# Dressing an exposed strand: a minibinder for TeaD

The target is the TRAP-T-associated universal stress protein TeaD from Thermaceae. Every structure and every binding outcome described here comes from a structure prediction model, not from an experiment, so whether any of these designs really binds is unknown.

Target sequence: MFKRILIPTDGTEFGRNALEQGLEVARLMGSEVTILYALENPYELLPAYSAEPPEQIEQALEQYRRESEKTLAQIKEIATAQGVRARAVLVEDSPVPAILEAAKEHDLVVMATHGRKGIERVLMGSVTDKVLHNCSTPVLVLRGSSV

Starting binder, 81 residues: SDIIEDAIELGVMMIVYRYGNVDIDPEDVYDNEYVSIEYDGDDITITFNFEDKDGDPKVLTIEVDLKKMIFTLTFEDADDN

Predicted structure:
């Protein structure tokens, strides 16, 4: 069926639950997985630090990247524990373009939402909605209150 | 293989993963009371109606947008009746 699956995640608790569901889909299919940890560029957060000295800004950015890499390592361990062959990639640029570009190298993109029927605003995050409108690779959307 | 057949097979796999002990054979799904298929132009809705191991009615809905190749899987409790 699908051989190479892309699973985007944002590292949140909701995103980790979605990742676990997508990894199980991959395990059941016997697929290889790329986990894309896509975050906004941390420099887009700099207005909150505009009065700080440059060295303090660099230290804050370094800590942000360290925490992001730690999260990525934890994500990879989750995949290994579920018996899925996976690689994890951190992208610090805009999530939608990163997902669309990565999708070209995969057979399926797996995304999850809050999944409650009748709540469209909560159902689709802005990233998911934009991917669904622009992606030419098949997309599997997992919708449900829990798995 | 047929996209619909792939969607049905995925649906059965996800039901077994989530609920376990549900006796659904992917190869025999079209003759099965657990599954209905509705067509509306380029949209296909596959509905699995089943009971979990405690006898509680459950529904899995797979909506297929053939133009965009989007599969949406929704797990929910079935309405009583």
């Amino acid at each position: 069926m699908f051989k190479r699956i892309l699973i985007p995640t944002d590292g949140t608790e909701f995103g980790r639950n979605a990742l676990e569901q997508g990894l199980e889909v991959a395990r059941l299919m016997g697929s290889e997985v790329t986990i894309l940890y896509a975050l906004e560029n941390p420099y887009e957060l700099l207005p909150a630090y505009s009065a700080e000295p440059p060295e303090q800004i660099e230290q804050a950015l370094e800590q942000y990247r360290r925490e992001s890499e730690k999260t990525l390592a934890q994500i990879k361990e989750i995949a290994t524990a579920q018996g899925v062959r996976a690689r994890a990639v951190l992208v610090e640029d805009s999530p939608v373009p990163a997902i669309l570009e990565a999708a070209k190298e995969h057979d399926l993109v797996v995304m999850a939402t809050h999944g409650r029927k009748g709540i469209e605003r909560v159902l689709m995050g802005s990233v998911t909605d934009k991917v669904l409108h622009n992606c030419s690779t098949p997309v599997l959307v997992l919708r449900g209150s829990s798995v | 293989s047929d996209i619909i057949e792939d969607a049905i097979e995925l649906g059965v796999m996800m039901i077994v993963y989530r609920y376990g002990n549900v006796d659904i054979d992917p190869e025999d799904v079209y003759d099965n009371e657990y599954v209905s298929i509705e067509y509306d132009g380029d949209d296909i809705t596959i509905t699995f109606n089943f009971e979990d191991k405690d006898g509680d009615p459950k529904v899995l809905t797979i909506e297929v947008d053939l133009k965009k190749m989007i599969f949406t899987l929704t797990f929910e409790d079935a309405d009583d009746n």

The site poses a mixed problem. Its centre is a target strand, V139 to R143, with backbone groups free to pair with another strand. Around it lie oily side chains: V25, L28 and M29 on one target helix, L132 on another, and M1 and F2 in a loop. Charges dot the rim, with E24 negative and K117 and R143 positive. A binder has to cover the oily part, satisfy the strand's backbone and match the charges.

The starting binder answers with two elements. Its strand 4, from M69 to E76, lies along the target strand, where the backbones of M69, F71 and L73 hydrogen-bond to V139, V141 and R143. Its helix 1 sets L10, M13 and M14 against the oily target helix, with D6 near M1, Y17 by E24 and R18 by V147. Each candidate below is compared with the template, meaning the best design so far.

## M13->L / M14->Q / M69->V / L73->K

This candidate changes two helix 1 residues and two strand 4 residues, and it is predicted to bind far more weakly; the template stays. In the template, M13 rests against the target's L28, M14 against V25, M69 against P138, and L73 against L140 and L142. With the four replacements the model finds no placement it trusts, so there are no new contacts to compare. One likely contributor is K73, which puts a positive charge where an oily side chain met two leucines. The four changes arrive together, so none can be blamed alone.

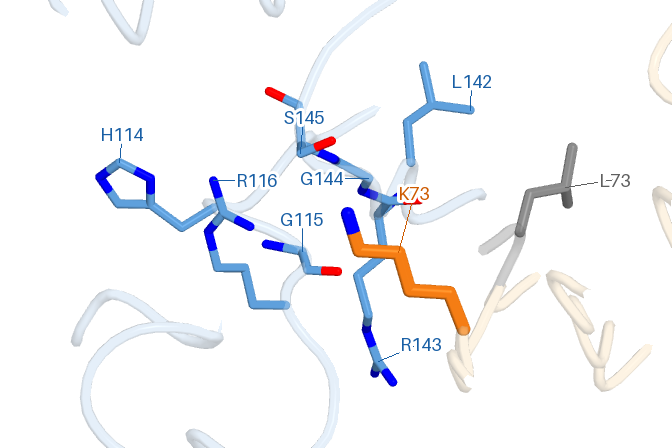
Close-up of L73->K laid onto the earlier design's pose, near target residues L142 and R143; the old side chain is gray, the new one orange and the target blue. These views use one predicted model apiece and draw its polar contacts as dashes; a bond that most other predictions lack is treated as absent in the text.

## T74->E

Replacing T74, near the end of strand 4, is predicted to be neutral, and the template is unchanged. T74 sits against the target's R143; E74 keeps that contact and adds a salt bridge to the same arginine. Meanwhile the neighbouring L73 loses its contact with L140. A plausible reading is that pairing two charges at a watery rim gains little, because both must give up some of their water.

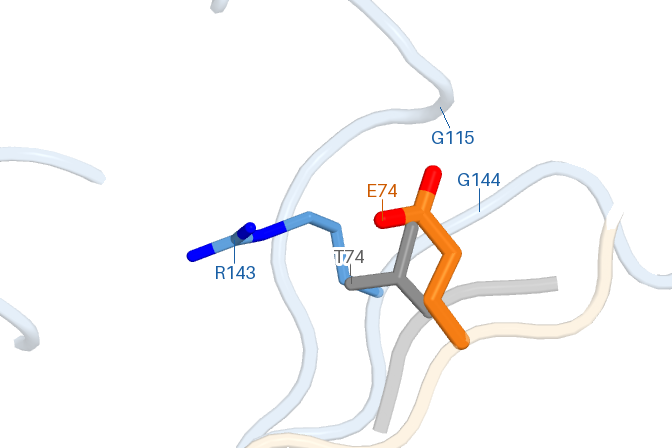
Close-up of T74->E beside target residues G115, R143 and G144.

## K68->W

K68 lies in the loop just before strand 4, and the modelled interaction gets weaker when tryptophan takes its place. The template is kept. The lysine comes only marginally near the target's L132 and H133, whereas W68 rests firmly against H133. The added contact therefore doesn't explain the loss. Perhaps so large and oily a side chain costs more in this loop than one neighbour repays.

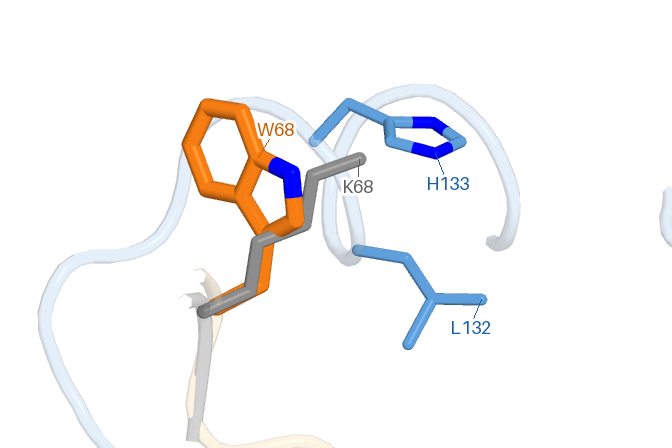
Close-up of K68->W beside target residues L132 and H133.

## M14->L

On helix 1, exchanging methionine for leucine at position 14 is computed to make no real difference, so the template stands. M14 touches the target's V25, while L14 touches L28 instead, and L10 gives up its contact with L140. Both side chains are oily and similar in size, which probably explains why one serves about as well as the other.

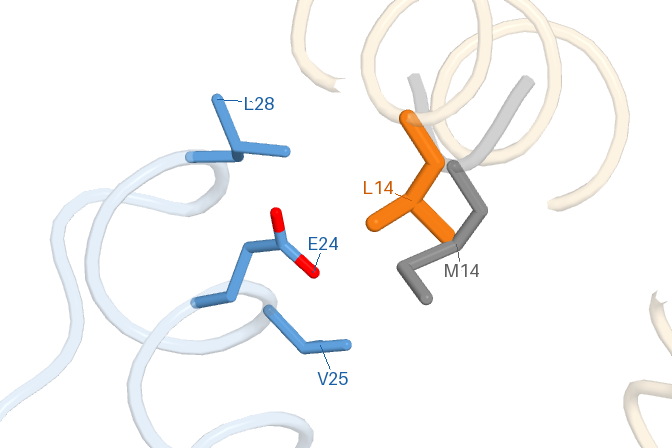
Close-up of M14->L beside target residues E24, V25 and L28.

## F71->M

F71 sits mid-strand, facing L140, and its replacement by methionine is predicted to be beneficial. This candidate becomes the template. The backbone hydrogen bonds to V139 and V141 survive, and M71 reaches F2 as well as L140. Contacts also appear elsewhere: E9 meets M1, M14 meets L28, and R18 forms a salt bridge with E24. As the only replacement, it earns the credit. Methionine's flexible chain may fit between F2 and L140 more easily than a rigid ring.

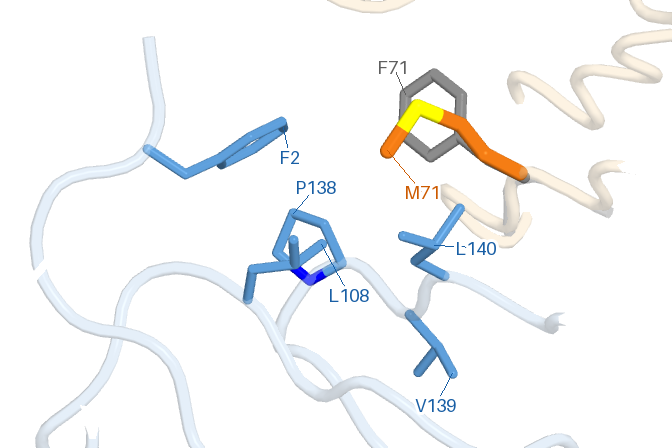
Close-up of F71->M beside target residues F2, V139 and L140.

## D6->N / L10->P / M14->H / L73->I

Three replacements fall on helix 1 and one on strand 4, and together they are computed to be strongly unfavorable. The template remains. There, D6 touches M1, L10 covers V25, M29 and L140, M14 rests against V25 and L28, and L73 sits against L140 and L142. The changed binder gets no reliable placement, so its contacts can't be read. Proline at position 10 is a reasonable suspect because it tends to break helices, though the other three changes may contribute.

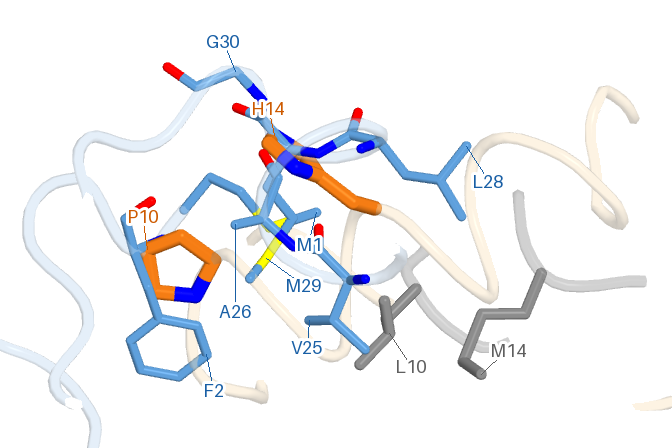
Close-up of L10->P and M14->H laid onto the earlier design's pose, near target residues V25, L28 and M29.

## I3->L / Y17->E / T72->I / F75->I

Two changes on helix 1 and two on strand 4 make up this candidate, which is predicted to bind more tightly and becomes the template. L3 comes marginally near F2, where I3 had no lasting contact. Y17 rested against E24 and L28; E17 keeps L28 and gains a salt bridge with R27, but it also lies close to the like-charged E24. I72 holds the same neighbours as T72, V141 and R143. I75 shifts from the edge of R143 and G144 to the edge of S145 and S146.

Some contacts disappear: M14 leaves V25 and L28, and L73 leaves L140. The contact changes point both ways and don't explain the improvement, which belongs to the set.

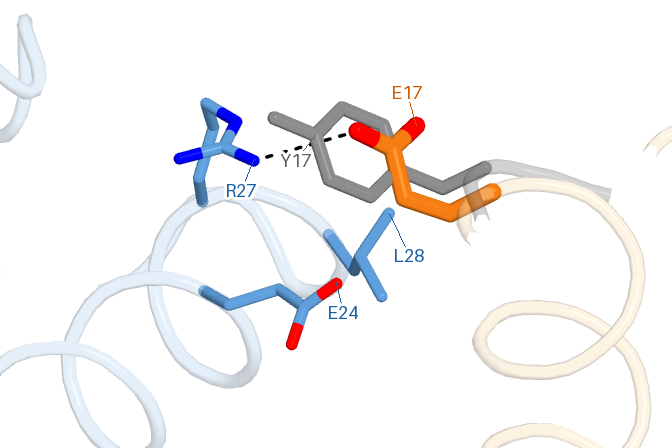
Close-up of Y17->E beside target residues E24, R27 and L28.

## R18->I / L60->A

This pair changes R18 on helix 1 and L60 on strand 3, and the modelled interaction gets weaker. The template is retained. R18 lies against E24 and forms a salt bridge with it; I18 has no lasting target contact. L60 touches nothing on the target before or after. M13, M14 and L73 pick up contacts with M29, V25 and L142, yet the result is still worse. Losing the positive partner for E24 is the likeliest reason, although the change at L60 can't be excluded.

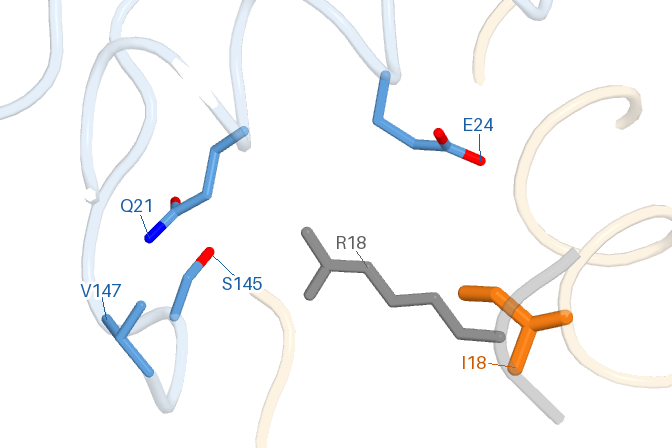
Close-up of R18->I beside target residues E24, S145 and V147.

## L10->F / R18->Y / I70->L / E76->P

With two replacements on helix 1 and two on strand 4, this candidate is predicted to be deleterious, and the template holds. F10 keeps all of L10's neighbours: V25, M29 and L140. Y18 gives up the salt bridge with E24 and rests against L28. L70 retains L132 and adds V139 and V141, while P76 loses E76's marginal approach to K117.

Elsewhere, M13 gains M29, L73 gains L142, and I75 gains a backbone hydrogen bond with R143. D6 loses M1, and E17 moves away from both E24 and R27. The missing charge pair at position 18 may again matter, but four changes together leave that open.

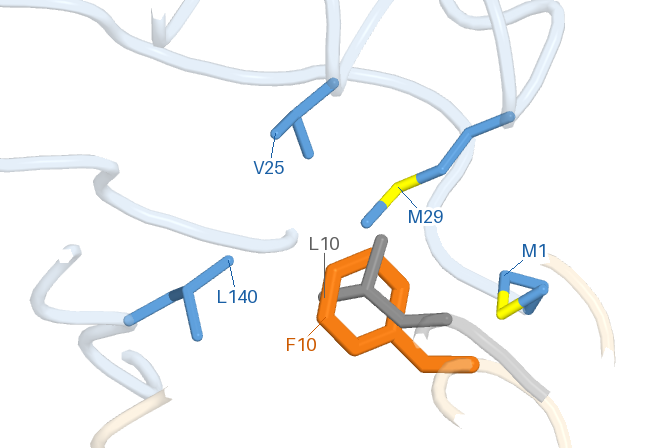
Close-up of L10->F beside target residues V25, M29 and L140.

## M13->L / M14->I

These neighbours on helix 1 change together, and the candidate is computed to be favorable, so it becomes the template. M13 touches L28; L13 touches both L28 and M29. M14 came only marginally near E24, V25 and L28, and I14 stays marginally near L28 alone. The side chain of Y19 also gains a hydrogen bond to the backbone of S146. In exchange, D6 loses M1, and E17 loses both its salt bridge with R27 and its closeness to E24. Fuller oily cover from L13 could account for the gain, but the two replacements aren't separated.

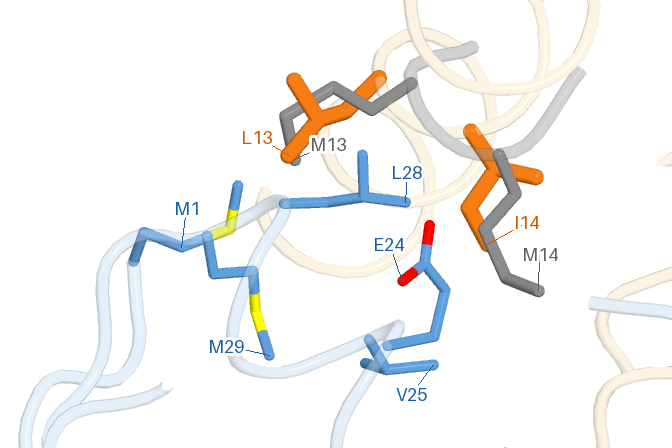
Close-up of M13->L and M14->I beside target residues V25, L28 and M29.

## D6->Y / D80->Q

One replacement is on helix 1 and the other in the loop near the binder's end. Together they are predicted to be neutral, leaving the template in place. D6 touches F2, while Y6 spreads over M1, F2, M29 and L108. D80 sits against K117, but Q80 touches nothing.

The whole binder shifts slightly in its placement or more; the model gives new contacts from L3 to F2, E9 to M29 and L10 to V25. Lost are L13's contact with M29, M71's with F2 and Y19's hydrogen bond to S146. The large ring's gains are probably offset by what the shift gives away.

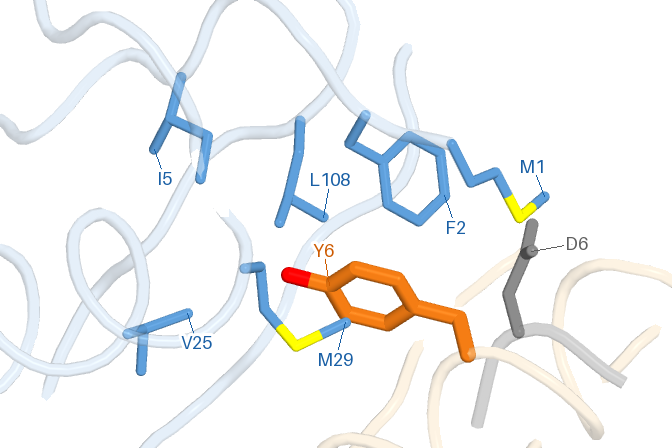
Close-up of D6->Y beside target residues M1, F2, M29 and L108.

## T74->E on the current template

Tried again on a changed background, glutamate at position 74 is once more computed to be neutral, and the template doesn't change. T74 now comes only marginally near R143, and E74 again rests against that arginine and forms a salt bridge with it. The earlier reading still fits: at this rim, the pairing may cost about as much as it returns.

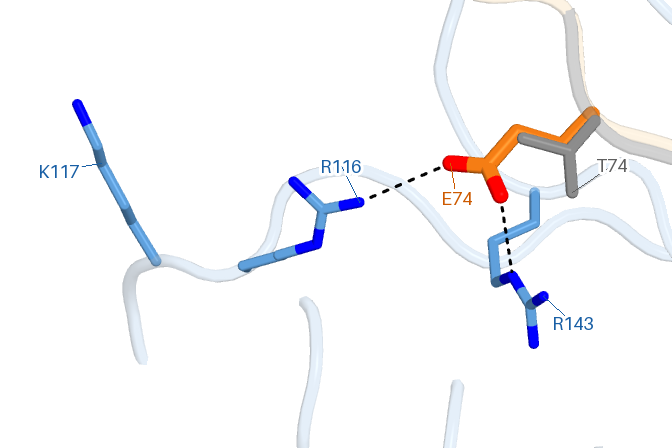
Close-up of T74->E beside target residues R116, K117 and R143.

## L13->F / M71->T / I72->V / L73->M

One helix 1 residue and three consecutive strand 4 residues change here, and the candidate is predicted to bind far more weakly. The template is kept. Its L13 covers L28 and M29, M71 covers F2 and L140, I72 lies against V141 and R143, and L73 meets L142. No dependable placement emerges for the altered binder, so nothing can be compared directly. Threonine at position 71, being shorter and more polar, may leave F2 and L140 poorly covered, but the blame remains shared.

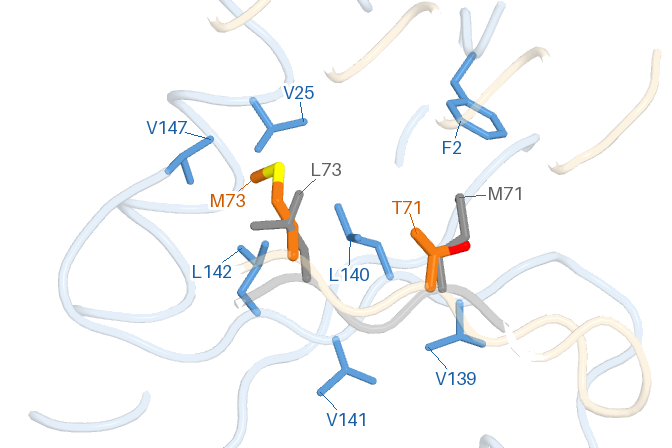
Close-up of M71->T and L73->M beside target residues F2, L140 and L142.

## V22->D / I72->T

V22 lies in a loop and I72 on strand 4; replacing both is predicted to be neutral, and the template stands. Neither V22 nor D22 has a lasting target contact. T72 keeps I72's neighbours, V141 and R143, which fits the unchanged outcome. It also means that isoleucine at position 72 isn't shown to be essential.

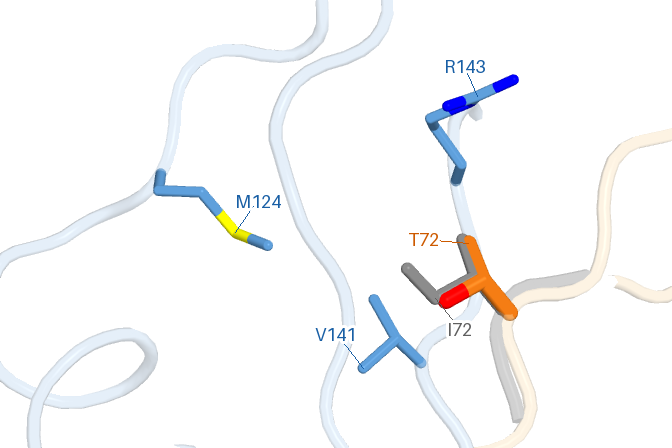
Close-up of I72->T beside target residues M124, V141 and R143.

## E9->Q / E76->Q

Both replacements remove a negative charge, one on helix 1 and one at the end of strand 4, and the modelled interaction stays about as strong. The template remains. Q9 still touches M1, as E9 does. Q76 loses E76's contact with K117. At this rim, that single attraction is probably worth little.

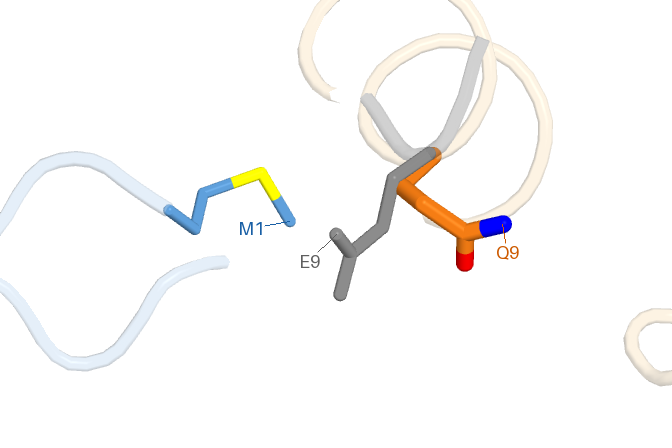
Close-up of E9->Q beside target residue M1.

## M71->W

Tryptophan at the centre of strand 4 is predicted to be strongly deleterious, so the template is retained. W71 keeps F2 and L140, adds M29, and preserves the backbone hydrogen bonds to V139 and V141. Around it, however, D6 loses F2, L10 loses L140 and L13 loses M29, while E17 returns to R27 and E24. The likely problem is size: the big ring seems to take space that the helix side chains were using.

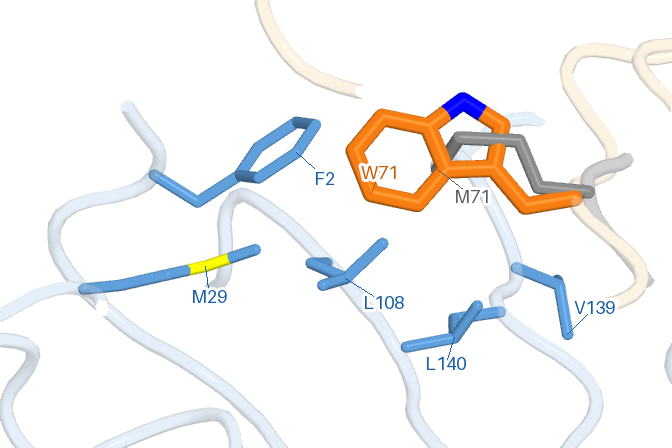
Close-up of M71->W beside target residues F2, M29 and L140.

## The best design

The best design overall is the template set by M13->L / M14->I, which also carries F71->M and I3->L / Y17->E / T72->I / F75->I. It is predicted to bind far more tightly than the starting binder.

Final binder: SDLIEDAIELGVLIIVERYGNVDIDPEDVYDNEYVSIEYDGDDITITFNFEDKDGDPKVLTIEVDLKKMIMILTIEDADDN

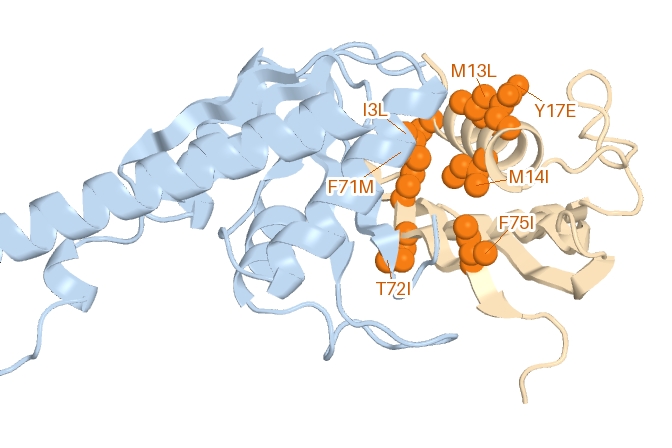
The whole final complex, with the target pale blue, the binder pale orange and the side chains that differ from the start shown as orange spheres.

## What this target wants from a binder

The predictions favor a strand laid along V139 to R143, with M69, M71 and L73 supplying the backbone hydrogen bonds. Position 71 gives the clearest lesson: it wants an oily side chain that is flexible and not too bulky. Methionine beats phenylalanine, and tryptophan is much worse, each tested alone. Leucine at position 73 suits L142; lysine, isoleucine and methionine there appear only in failed groups, so the case for leucine is suggestive.

On the helix, the predictions favor oily side chains at positions 10 and 13, facing V25, L28, M29 and L140. Leucine serves at both, and proline at position 10 is best avoided, though it was never tested alone. Position 14 tolerates different oily residues. Position 18 probably wants arginine to pair with E24, since both candidates that lose it do worse, each with other changes present.

The rim is more forgiving. Glutamate at position 74 adds a salt bridge without a predicted gain, threonine and isoleucine look interchangeable at position 72, and the charges at positions 9 and 76 seem dispensable. Bulk is not a safe way to gain contacts: tryptophan at positions 68 and 71 touches more of the target and is still predicted to bind more weakly.